# Side-chain edits in a nanobody designed against a betaproteobacterial ATPase

The target is a protein from Betaproteobacteria described as an ATPase with chaperone activity, and the sequence used may be a single domain of it.

Target sequence: MSESQSMPVPGSFLALYEHARHGPRVPMREIIERHEFCEDLAGMMREPARALLHEMGITESDVLERCHRGLLDPGSGLSRAEADWVVRRLAELLA

Starting nanobody sequence: QVQLQESGGGLVQAGGSLRLSCAASGITISTAHLAWYRQTPGKQRERIAIIVLGLGTKYVDSVKGRFTISRDDAKNTMYLQMNSLIPEDTAVYYCNLERYYRGREQEFWGRGTQVTVSS

Predicted structure:
């Protein structure tokens, strides 16, 4: 069990919870868990996204757009804000 | 605690169809890459169909147009629809889930279900 090795939550992810004006305040433990989930999703998509980049006629922006549409599928378990974050993180991982 | 249970295998005549199911517990399938593999005796398992999280489906050439992988998130179950079966499709079929969890790759396998295609 390697739970003590969690990455710090970046400011870009914390910003998703900035000014939460409705409902109960989200505890930091939950924010940490959602960040780990989103980071994992970006990591899982890295190699498949790279494979698409090697195909003729596909650009990084095309690949990221496909990933974004897939992540907005209701079955993904992501909010829109989280899906946006995952795609930006994936772009960083591809660079 | 993660369990994958395949069903739907059996004996079928060439040209026939089967639908395999893989019910998952202890893991949510919408958070994973989902795949079907098959294996004949003496050979390594071959991935024949995959739903890549966020990107869609891919198939090996030998099953394209005949097999369809799908999922039902409400039932936490994935499927393999197999049409136009030929004797070369005879194999044990396994469902597979792969995900990252806290930065670590995890992979889960079902026990397998036999598909036998007779001429």
């Amino acid at each position: 069990m390697s739970e003590s090795q969690s990455m710090p939550v970046p400011g870009s992810f914390l910003a998703l919870y900035e000014h939460a004006r409705h409902g109960p305040r989200v505890p930091m433990r939950e924010i940490i868990e959602r960040h780990e989930f989103c980071e994992d999703l970006a990591g899982m998509m890295r190699e498949p996204a790279r494979a698409l980049l090697h195909e003729m006629g596909i650009t990084e922006s095309d690949v990221l757009e496909r990933c974004h549409r897939g992540l907005l599928d209701p079955g993904s378990g992501l909010s829109r804000a989280e899906a946006d974050w995952v795609v930006r993180r994936l772009a960083e991982l591809l660079a | 605690q993660v369990q994958l249970q395949e069903s739907g295998g059996g004996l079928v005549q060439a040209g026939g169809s089967l639908r395999l199911s893989c019910a998952a517990s202890g893991i949510t399938i919408s958070t994973a890459h989902l795949a079907w593999y098959r294996q004949t005796p003496g050979k390594q398992r071959e991935r024949i169909a995959i739903i890549v999280l966020g990107l869609g489906t891919k198939y090996v050439d030998s099953v394209k147009g005949r097999f369809t992988i799908s999922r039902d998130d409400a039932k936490n179950t994935m499927y393999l629809q197999m049409n136009s079966l030929i004797p070369e499709d005879t194999a044990v079929y396994y469902c597979n889930l792969e995900r990252y969890y806290r930065g670590r790759e995890q992979e889960f396998w079902g026990r397998g279900t036999q598909v036998t295609v007779s001429s």

The site is mostly helical. One stretch of the target runs from the acidic Glu36 and Asp40 through the nonpolar Met44, Pro48 and Leu52, and a second runs from Arg66 to Ser76. All three of the nanobody's binding loops, CDR1, CDR2 and CDR3, reach this surface. Residues are numbered sequentially along each chain, not by an antibody scheme.

All structures and binding effects are computed, not measured. Each variant is made from, and compared with, the best design so far, called the incumbent. Edited residues always belong to the binder.

Variant 1. The edit is aspartate in place of Tyr100, a CDR3 residue that packs against target Asp40, Gly43 and Met44. With this edit, the binder is predicted to grip the target far worse, and the starting design remains the incumbent. No reliable bound arrangement emerges. Aspartate offers little packing surface and would bring a negative charge toward target Asp40, either of which could explain the loss.

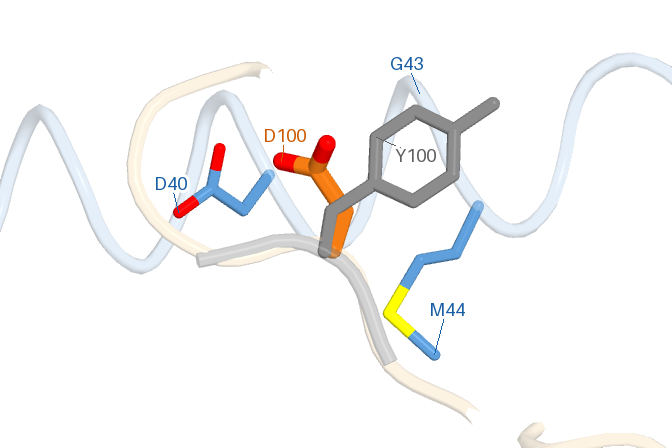
Aspartate in place of Tyr100, laid onto the earlier design's pose near target Asp40, Gly43 and Met44, with the old side chain gray, the new one orange and target residues blue. Only one of the repeated predictions is pictured each time, with dashes for its possible hydrogen bonds; some don't hold up in repeat predictions, and the text doesn't count them.

Variant 2. Asparagine goes in place of Gly54 in CDR2, which only grazes target Met45, Arg66, Cys67 and Gly70. The predicted affinity moves downward, and the edit is dropped. The model cannot place this variant with confidence. An amide may be too large or too polar for this mostly nonpolar spot.

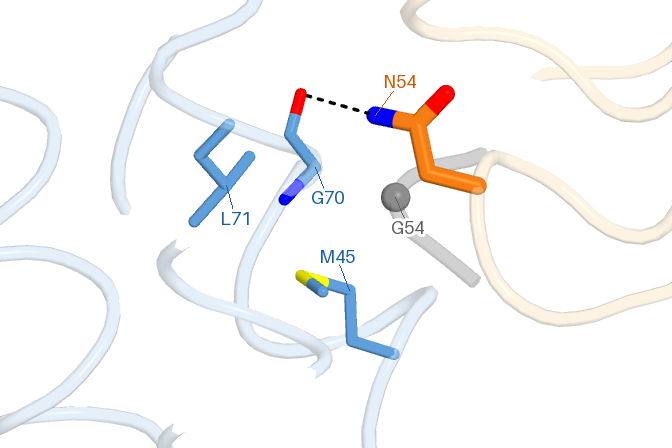
Asparagine in place of Gly54, with target Met45, Gly70 and Leu71.

Variant 3. This variant has leucine in place of Ser30, a CDR1 residue that rests on target Gly75 and hydrogen-bonds to its backbone. The short version is likely much worse binding, so the incumbent stands. The pose becomes uncertain. Leucine has no hydroxyl to offer the target backbone, and its bulk probably hinders so close an approach.

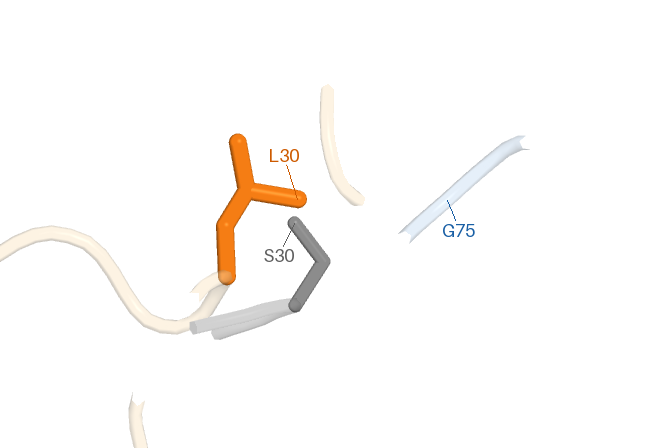
Leucine in place of Ser30, with target Gly75.

Variant 4. Two CDR3 edits come together: glycine in place of Glu98 and arginine in place of Tyr101. The old residues only brush target Met44 and Asp40, respectively. Against the incumbent, the pair is computed to be far worse and is discarded. No dependable complex is obtained, and the slight original contacts do not explain the loss. A change in loop shape is possible, but neither edit can be singled out.

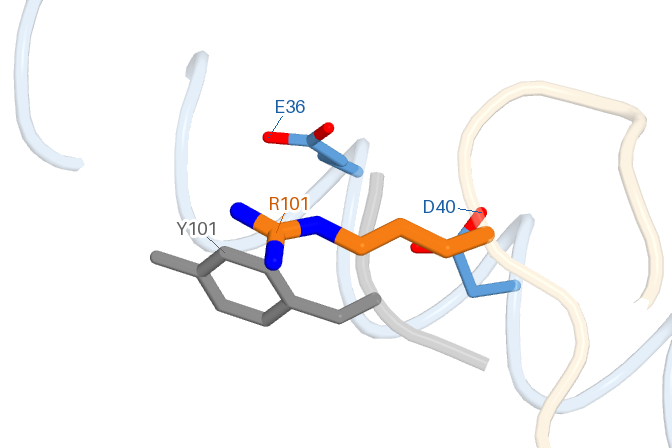
Arginine in place of Tyr101, with target Glu36 and Asp40.

Variant 5. Alanine goes in place of Gly54, which lies lightly against target Met45, Arg66, Cys67 and Gly70. Predicted affinity for the target goes up, and this variant becomes the incumbent. Ala54 packs against target Cys67, Gly70 and Leu71. Its methyl group appears to fill a small nonpolar hollow that glycine leaves empty and asparagine suits poorly.

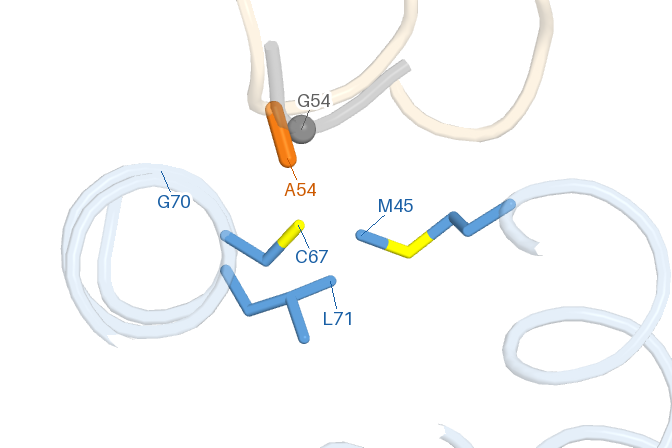
Alanine in place of Gly54, with target Met45, Cys67, Gly70 and Leu71.

Variant 6. CDR1 receives asparagine in place of Ser30 and isoleucine in place of His33. Each old residue packs on a target residue and hydrogen-bonds to its backbone, Ser30 at Gly75 and His33 at Met44. With these edits, the modelled binder grips the target far worse, and neither is kept. Its placement is unreliable. Isoleucine cannot make histidine's hydrogen bond, and asparagine may not reproduce serine's geometry, but their effects cannot be separated.

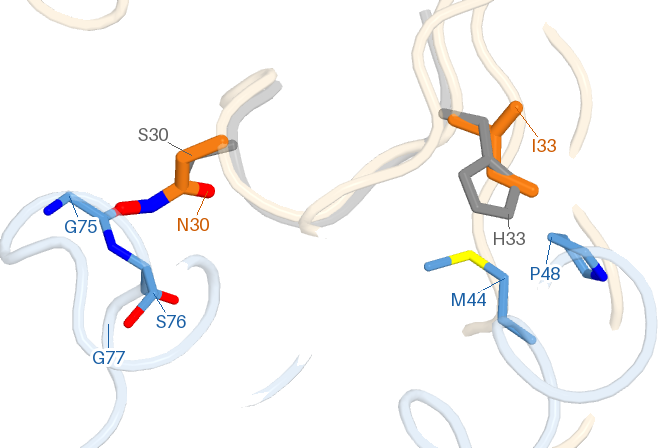
Isoleucine in place of His33 and asparagine in place of Ser30, with target Met44, Pro48, Gly75, Ser76 and Gly77.

Variant 7. The edit is asparagine in place of Tyr101, which makes only marginal contact with target Asp40. The computed affinity moves sharply downward, leaving the incumbent unchanged. Again the model finds no convincing pose. Because this edit stands alone, Tyr101 evidently matters more than its contacts suggest, perhaps by supporting the shape of CDR3.

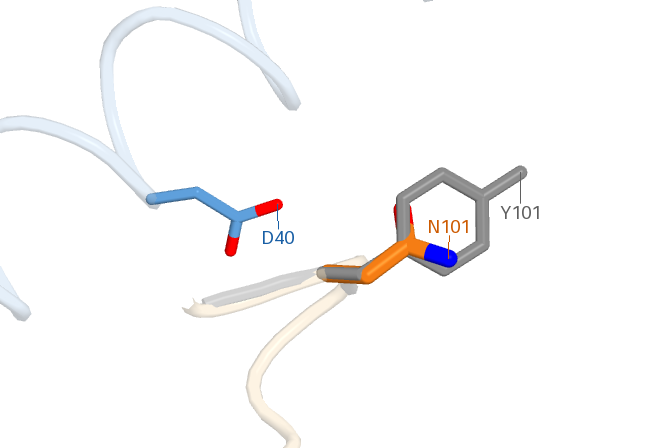
Asparagine in place of Tyr101, with target Asp40.

Variant 8. Tyrosine goes in place of Val52, a CDR2 residue that packs against target Pro48. In short, binding is likely better, and the edit is carried forward. Tyr52 keeps the Pro48 contact. Elsewhere, binder Lys58 gains a salt bridge to target Glu55, while binder Leu55 loses contact with target Arg66. Aromatic rings often pack well on proline, so the broader face is a plausible source of the gain.

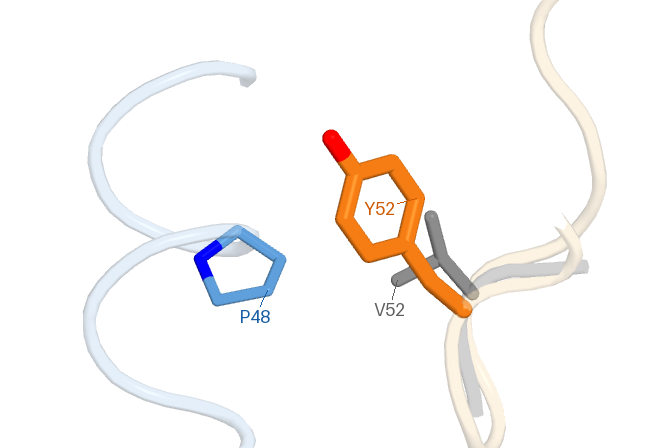
Tyrosine in place of Val52, with target Pro48.

Variant 9. This variant has arginine in place of Ala54, which sits against target Cys67, Gly70 and Leu71. Relative to the incumbent, the prediction is far worse, and alanine stays. Arg54 keeps target Gly70 and Leu71, loses Cys67, reaches Ser76 and hydrogen-bonds to the Gly75 backbone. Binder Ser30 loses its own bond to that backbone. One pairing of like charges appears (binder Glu98, target Glu47) as another disappears (Asp73 of each chain). Arginine seems to overflow the hollow and displace a useful CDR1 contact.

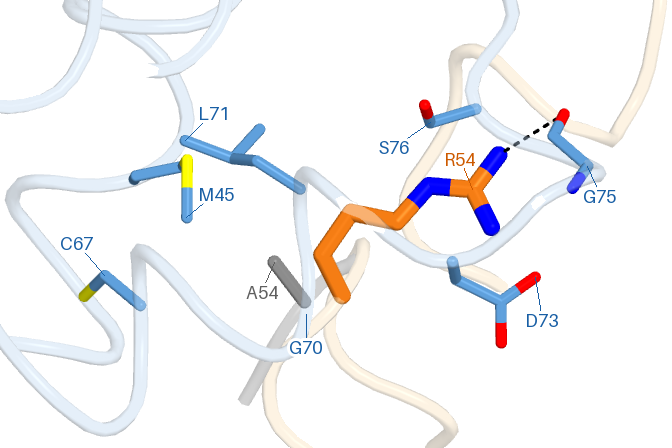
Arginine in place of Ala54, with target Met45, Cys67, Gly70, Leu71, Asp73, Gly75 and Ser76.

Variant 10. The edits are valine in place of Ala32 in CDR1 and lysine in place of Tyr100 in CDR3. Ala32 skims target Met44, while Tyr100 packs against target Asp40, Gly43 and Met44. Expected affinity goes up, and both edits enter the incumbent. Val32 still only skims Met44, Lys100 packs against Asp40 and Gly43, and binder Ser30 regains packing on target Gly75. A positive charge beside Asp40 would fit the poor result with aspartate, but no salt bridge is seen, and the gain belongs to the pair.

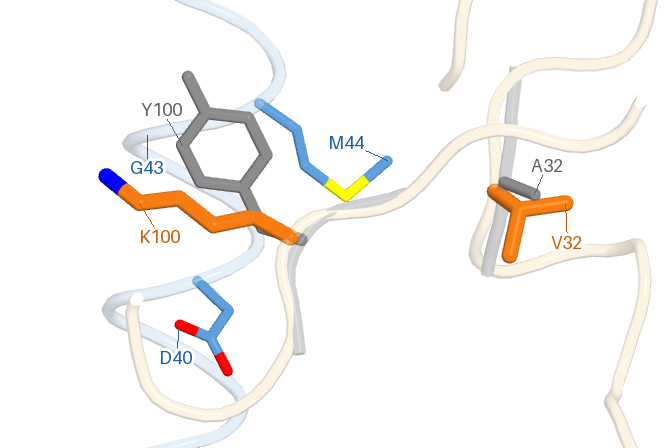
Lysine in place of Tyr100 and valine in place of Ala32, with target Asp40, Gly43 and Met44.

Variant 11. Valine goes in place of Ile29, a CDR1 residue with no consistent target contact. The binder is predicted to grip the target about the same, so the incumbent is retained. Val29 also stays clear of the target, and the loop apparently tolerates the loss of one carbon.

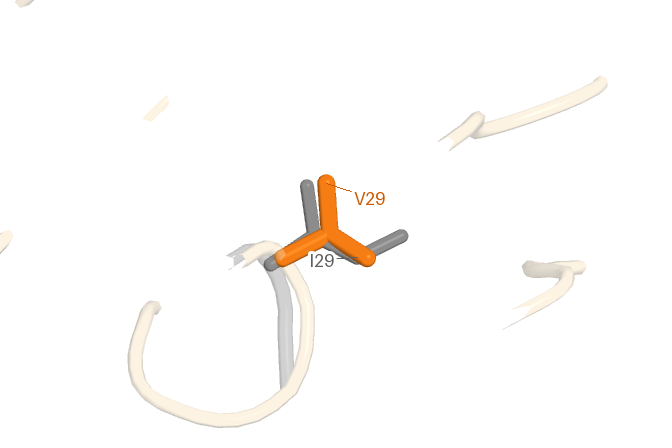
Valine in place of Ile29, with no target residue close enough to be drawn.

Variant 12. The edit is phenylalanine in place of Tyr52, whose contact is target Pro48. The modelled affinity does not move appreciably, and tyrosine is kept. Phe52 packs against the same proline. This suggests that the ring is the useful feature and the hydroxyl adds little.

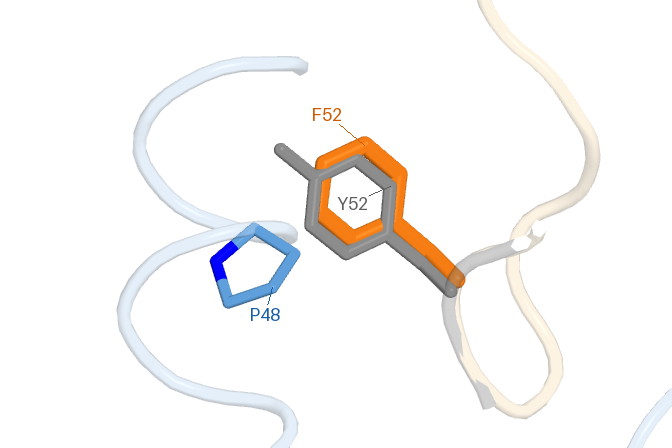
Phenylalanine in place of Tyr52, with target Pro48.

Variant 13. Valine goes in place of Leu53 in CDR2, which in the incumbent packs against target Leu41 and Met44. The summary is likely no change in binding, and the edit is not adopted. Val53 retains only Leu41. Binder Ala54 trades target Cys67 for Met45, and binder Leu55 loses target Leu52. The loop seems able to resettle around a smaller nonpolar side chain at little cost.

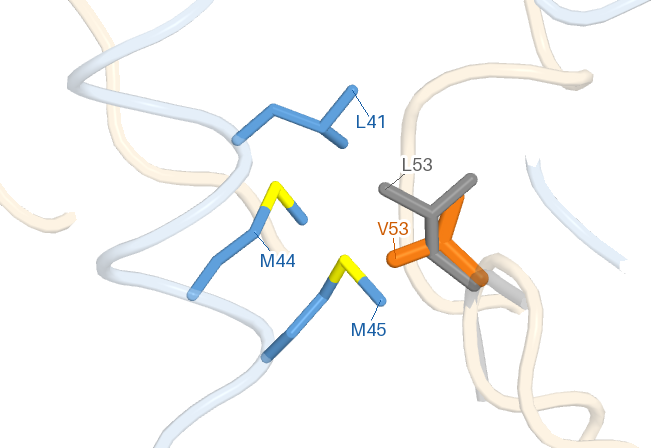
Valine in place of Leu53, with target Leu41, Met44 and Met45.

Variant 14. This variant has alanine in place of Val32 and glutamate in place of Lys58. Val32 lightly touches target Met44, and Lys58, in CDR2, forms the salt bridge to target Glu55. The variant is computed to be roughly equivalent to the incumbent, which stays. Ala32 remains marginal, and Glu58 makes no lasting contact. Binder Lys100 shifts from target Gly43 to Met44, and binder Leu55 leaves target Leu52. Unless the edits offset each other, neither Val32 nor the salt bridge contributes much, which points indirectly to Lys100 in variant 10.

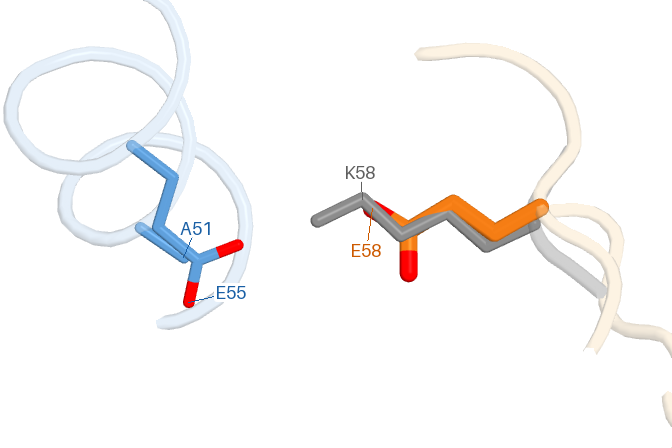
Glutamate in place of Lys58, with target Ala51 and Glu55.

Variant 15. The edits are threonine in place of Ser30 and valine in place of His33, the residues that hydrogen-bond to the target backbone at Gly75 and Met44. Predicted affinity goes down steeply, and both edits are rejected. Thr30 preserves the bond and packing at Gly75, whereas Val33 no longer engages the target. Binder Lys100 again moves from target Gly43 to Met44. The lost histidine contacts are the likelier cause, although threonine is not tested alone.

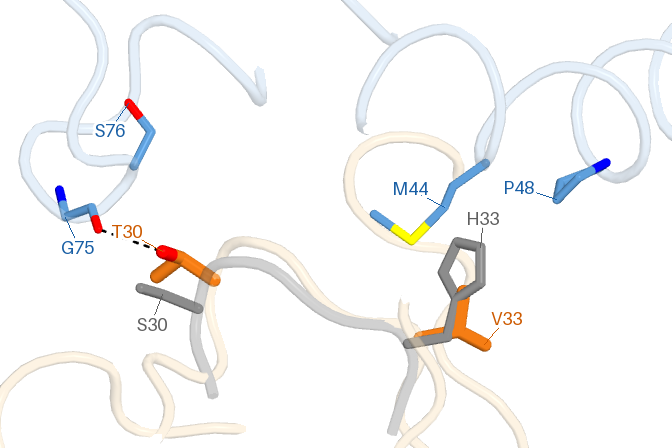
Threonine in place of Ser30 and valine in place of His33, with target Met44, Pro48, Gly75 and Ser76.

Variant 16. Methionine goes in place of Leu55, a CDR2 residue now lying against target Pro48, Ala49, Leu52 and Cys67. With this edit, the computed grip on the target is about the same, and leucine remains. Met55 keeps those contacts and adds target Met45. The patch appears to accept either nonpolar side chain without rewarding the extra reach.

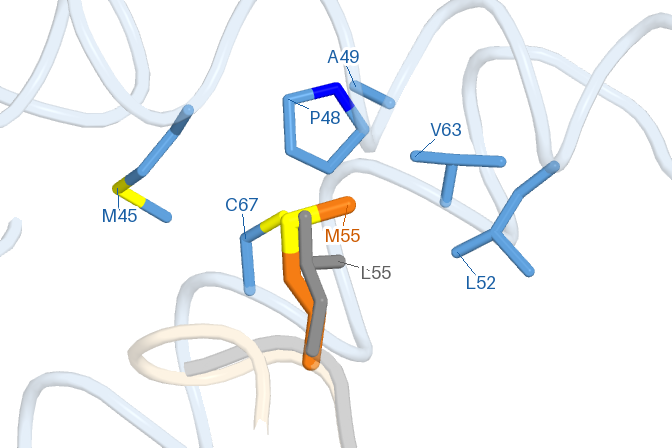
Methionine in place of Leu55, with target Met45, Pro48, Ala49, Leu52, Val63 and Cys67.

Variant 17. The edit is tyrosine in place of Gly103, a CDR3 residue whose backbone hydrogen-bonds to target Asp40. The expected affinity moves little, so the incumbent holds. Tyr103 preserves that bond, packs against target Ser6, Met7, Glu36 and Glu39, and hydrogen-bonds to the Met7 backbone. These additions may be worth little because they lie at the rim and partly involve the target's possibly flexible N-terminus.

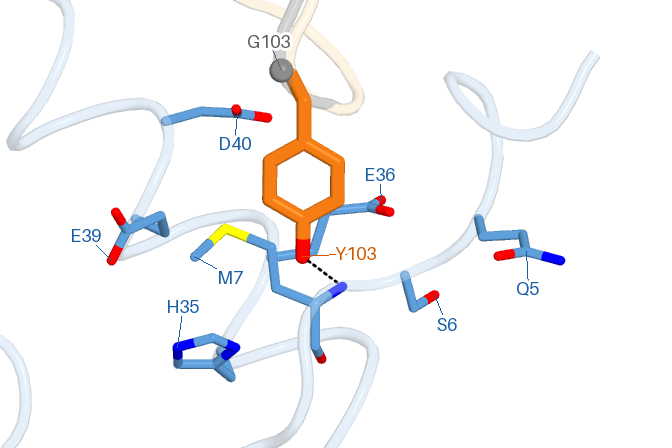
Tyrosine in place of Gly103, with target Gln5, Ser6, Met7, His35, Glu36, Glu39 and Asp40.

Variant 18. Tyrosine goes in place of His33, which packs against target Met44 and hydrogen-bonds to its backbone. In brief, binding is likely far worse, and histidine is retained. Tyr33 keeps both interactions and adds target Pro48, while binder Lys100 gains Met44. However, binder Ser30 loses its packing on target Gly75, and binder Ala54 loses target Cys67 and Leu71. The longer side chain probably pushes neighboring residues off their seats, so the position seems to need the right size as well as a hydrogen bond.

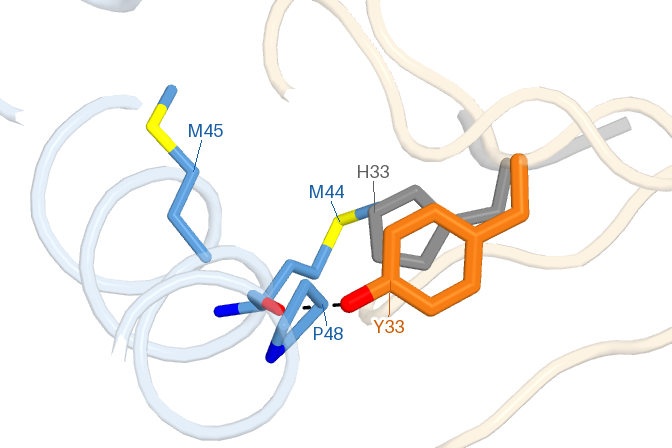
Tyrosine in place of His33, with target Met44, Met45 and Pro48.

The best design overall is variant 10, which carries valine in place of Ala32, tyrosine in place of Val52, alanine in place of Gly54 and lysine in place of Tyr100. It is predicted to bind far better than the starting design, and its interface is modelled with confidence.

Final nanobody sequence: QVQLQESGGGLVQAGGSLRLSCAASGITISTVHLAWYRQTPGKQRERIAIIYLALGTKYVDSVKGRFTISRDDAKNTMYLQMNSLIPEDTAVYYCNLERKYRGREQEFWGRGTQVTVSS

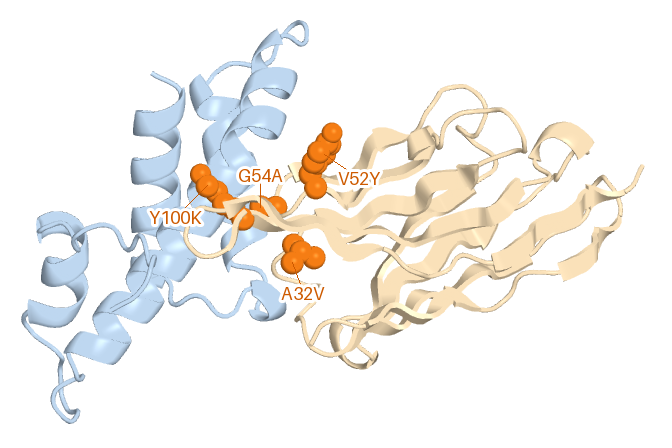
The whole final complex, with the target pale blue, the binder pale orange and the side chains that differ from the start as orange spheres.

The predictions favor a binder that fits closely over the target's nonpolar helical surface and hydrogen-bonds to the backbone beside it. In CDR1, they favor a small hydroxyl side chain at position 30, facing target Gly75, and histidine at 33, facing target Met44. In CDR2, they favor an aromatic ring at 52 against target Pro48, alanine at 54 against target Cys67, Gly70 and Leu71, and aliphatic side chains at 53 and 55, where some variation is tolerated.

In CDR3, the favored design has lysine at 100 beside target Asp40 and retains Tyr101. It also keeps Arg99 against target Met44 and the salt bridge from Arg102 to target Glu36, though neither arginine is tested. The predictions argue against bulk at 30 or 54, a negative charge at 100, and replacing His33 or Tyr101. Extra contacts at the rim bring no clear predicted benefit, and new contacts that come at the expense of the central ones are best avoided.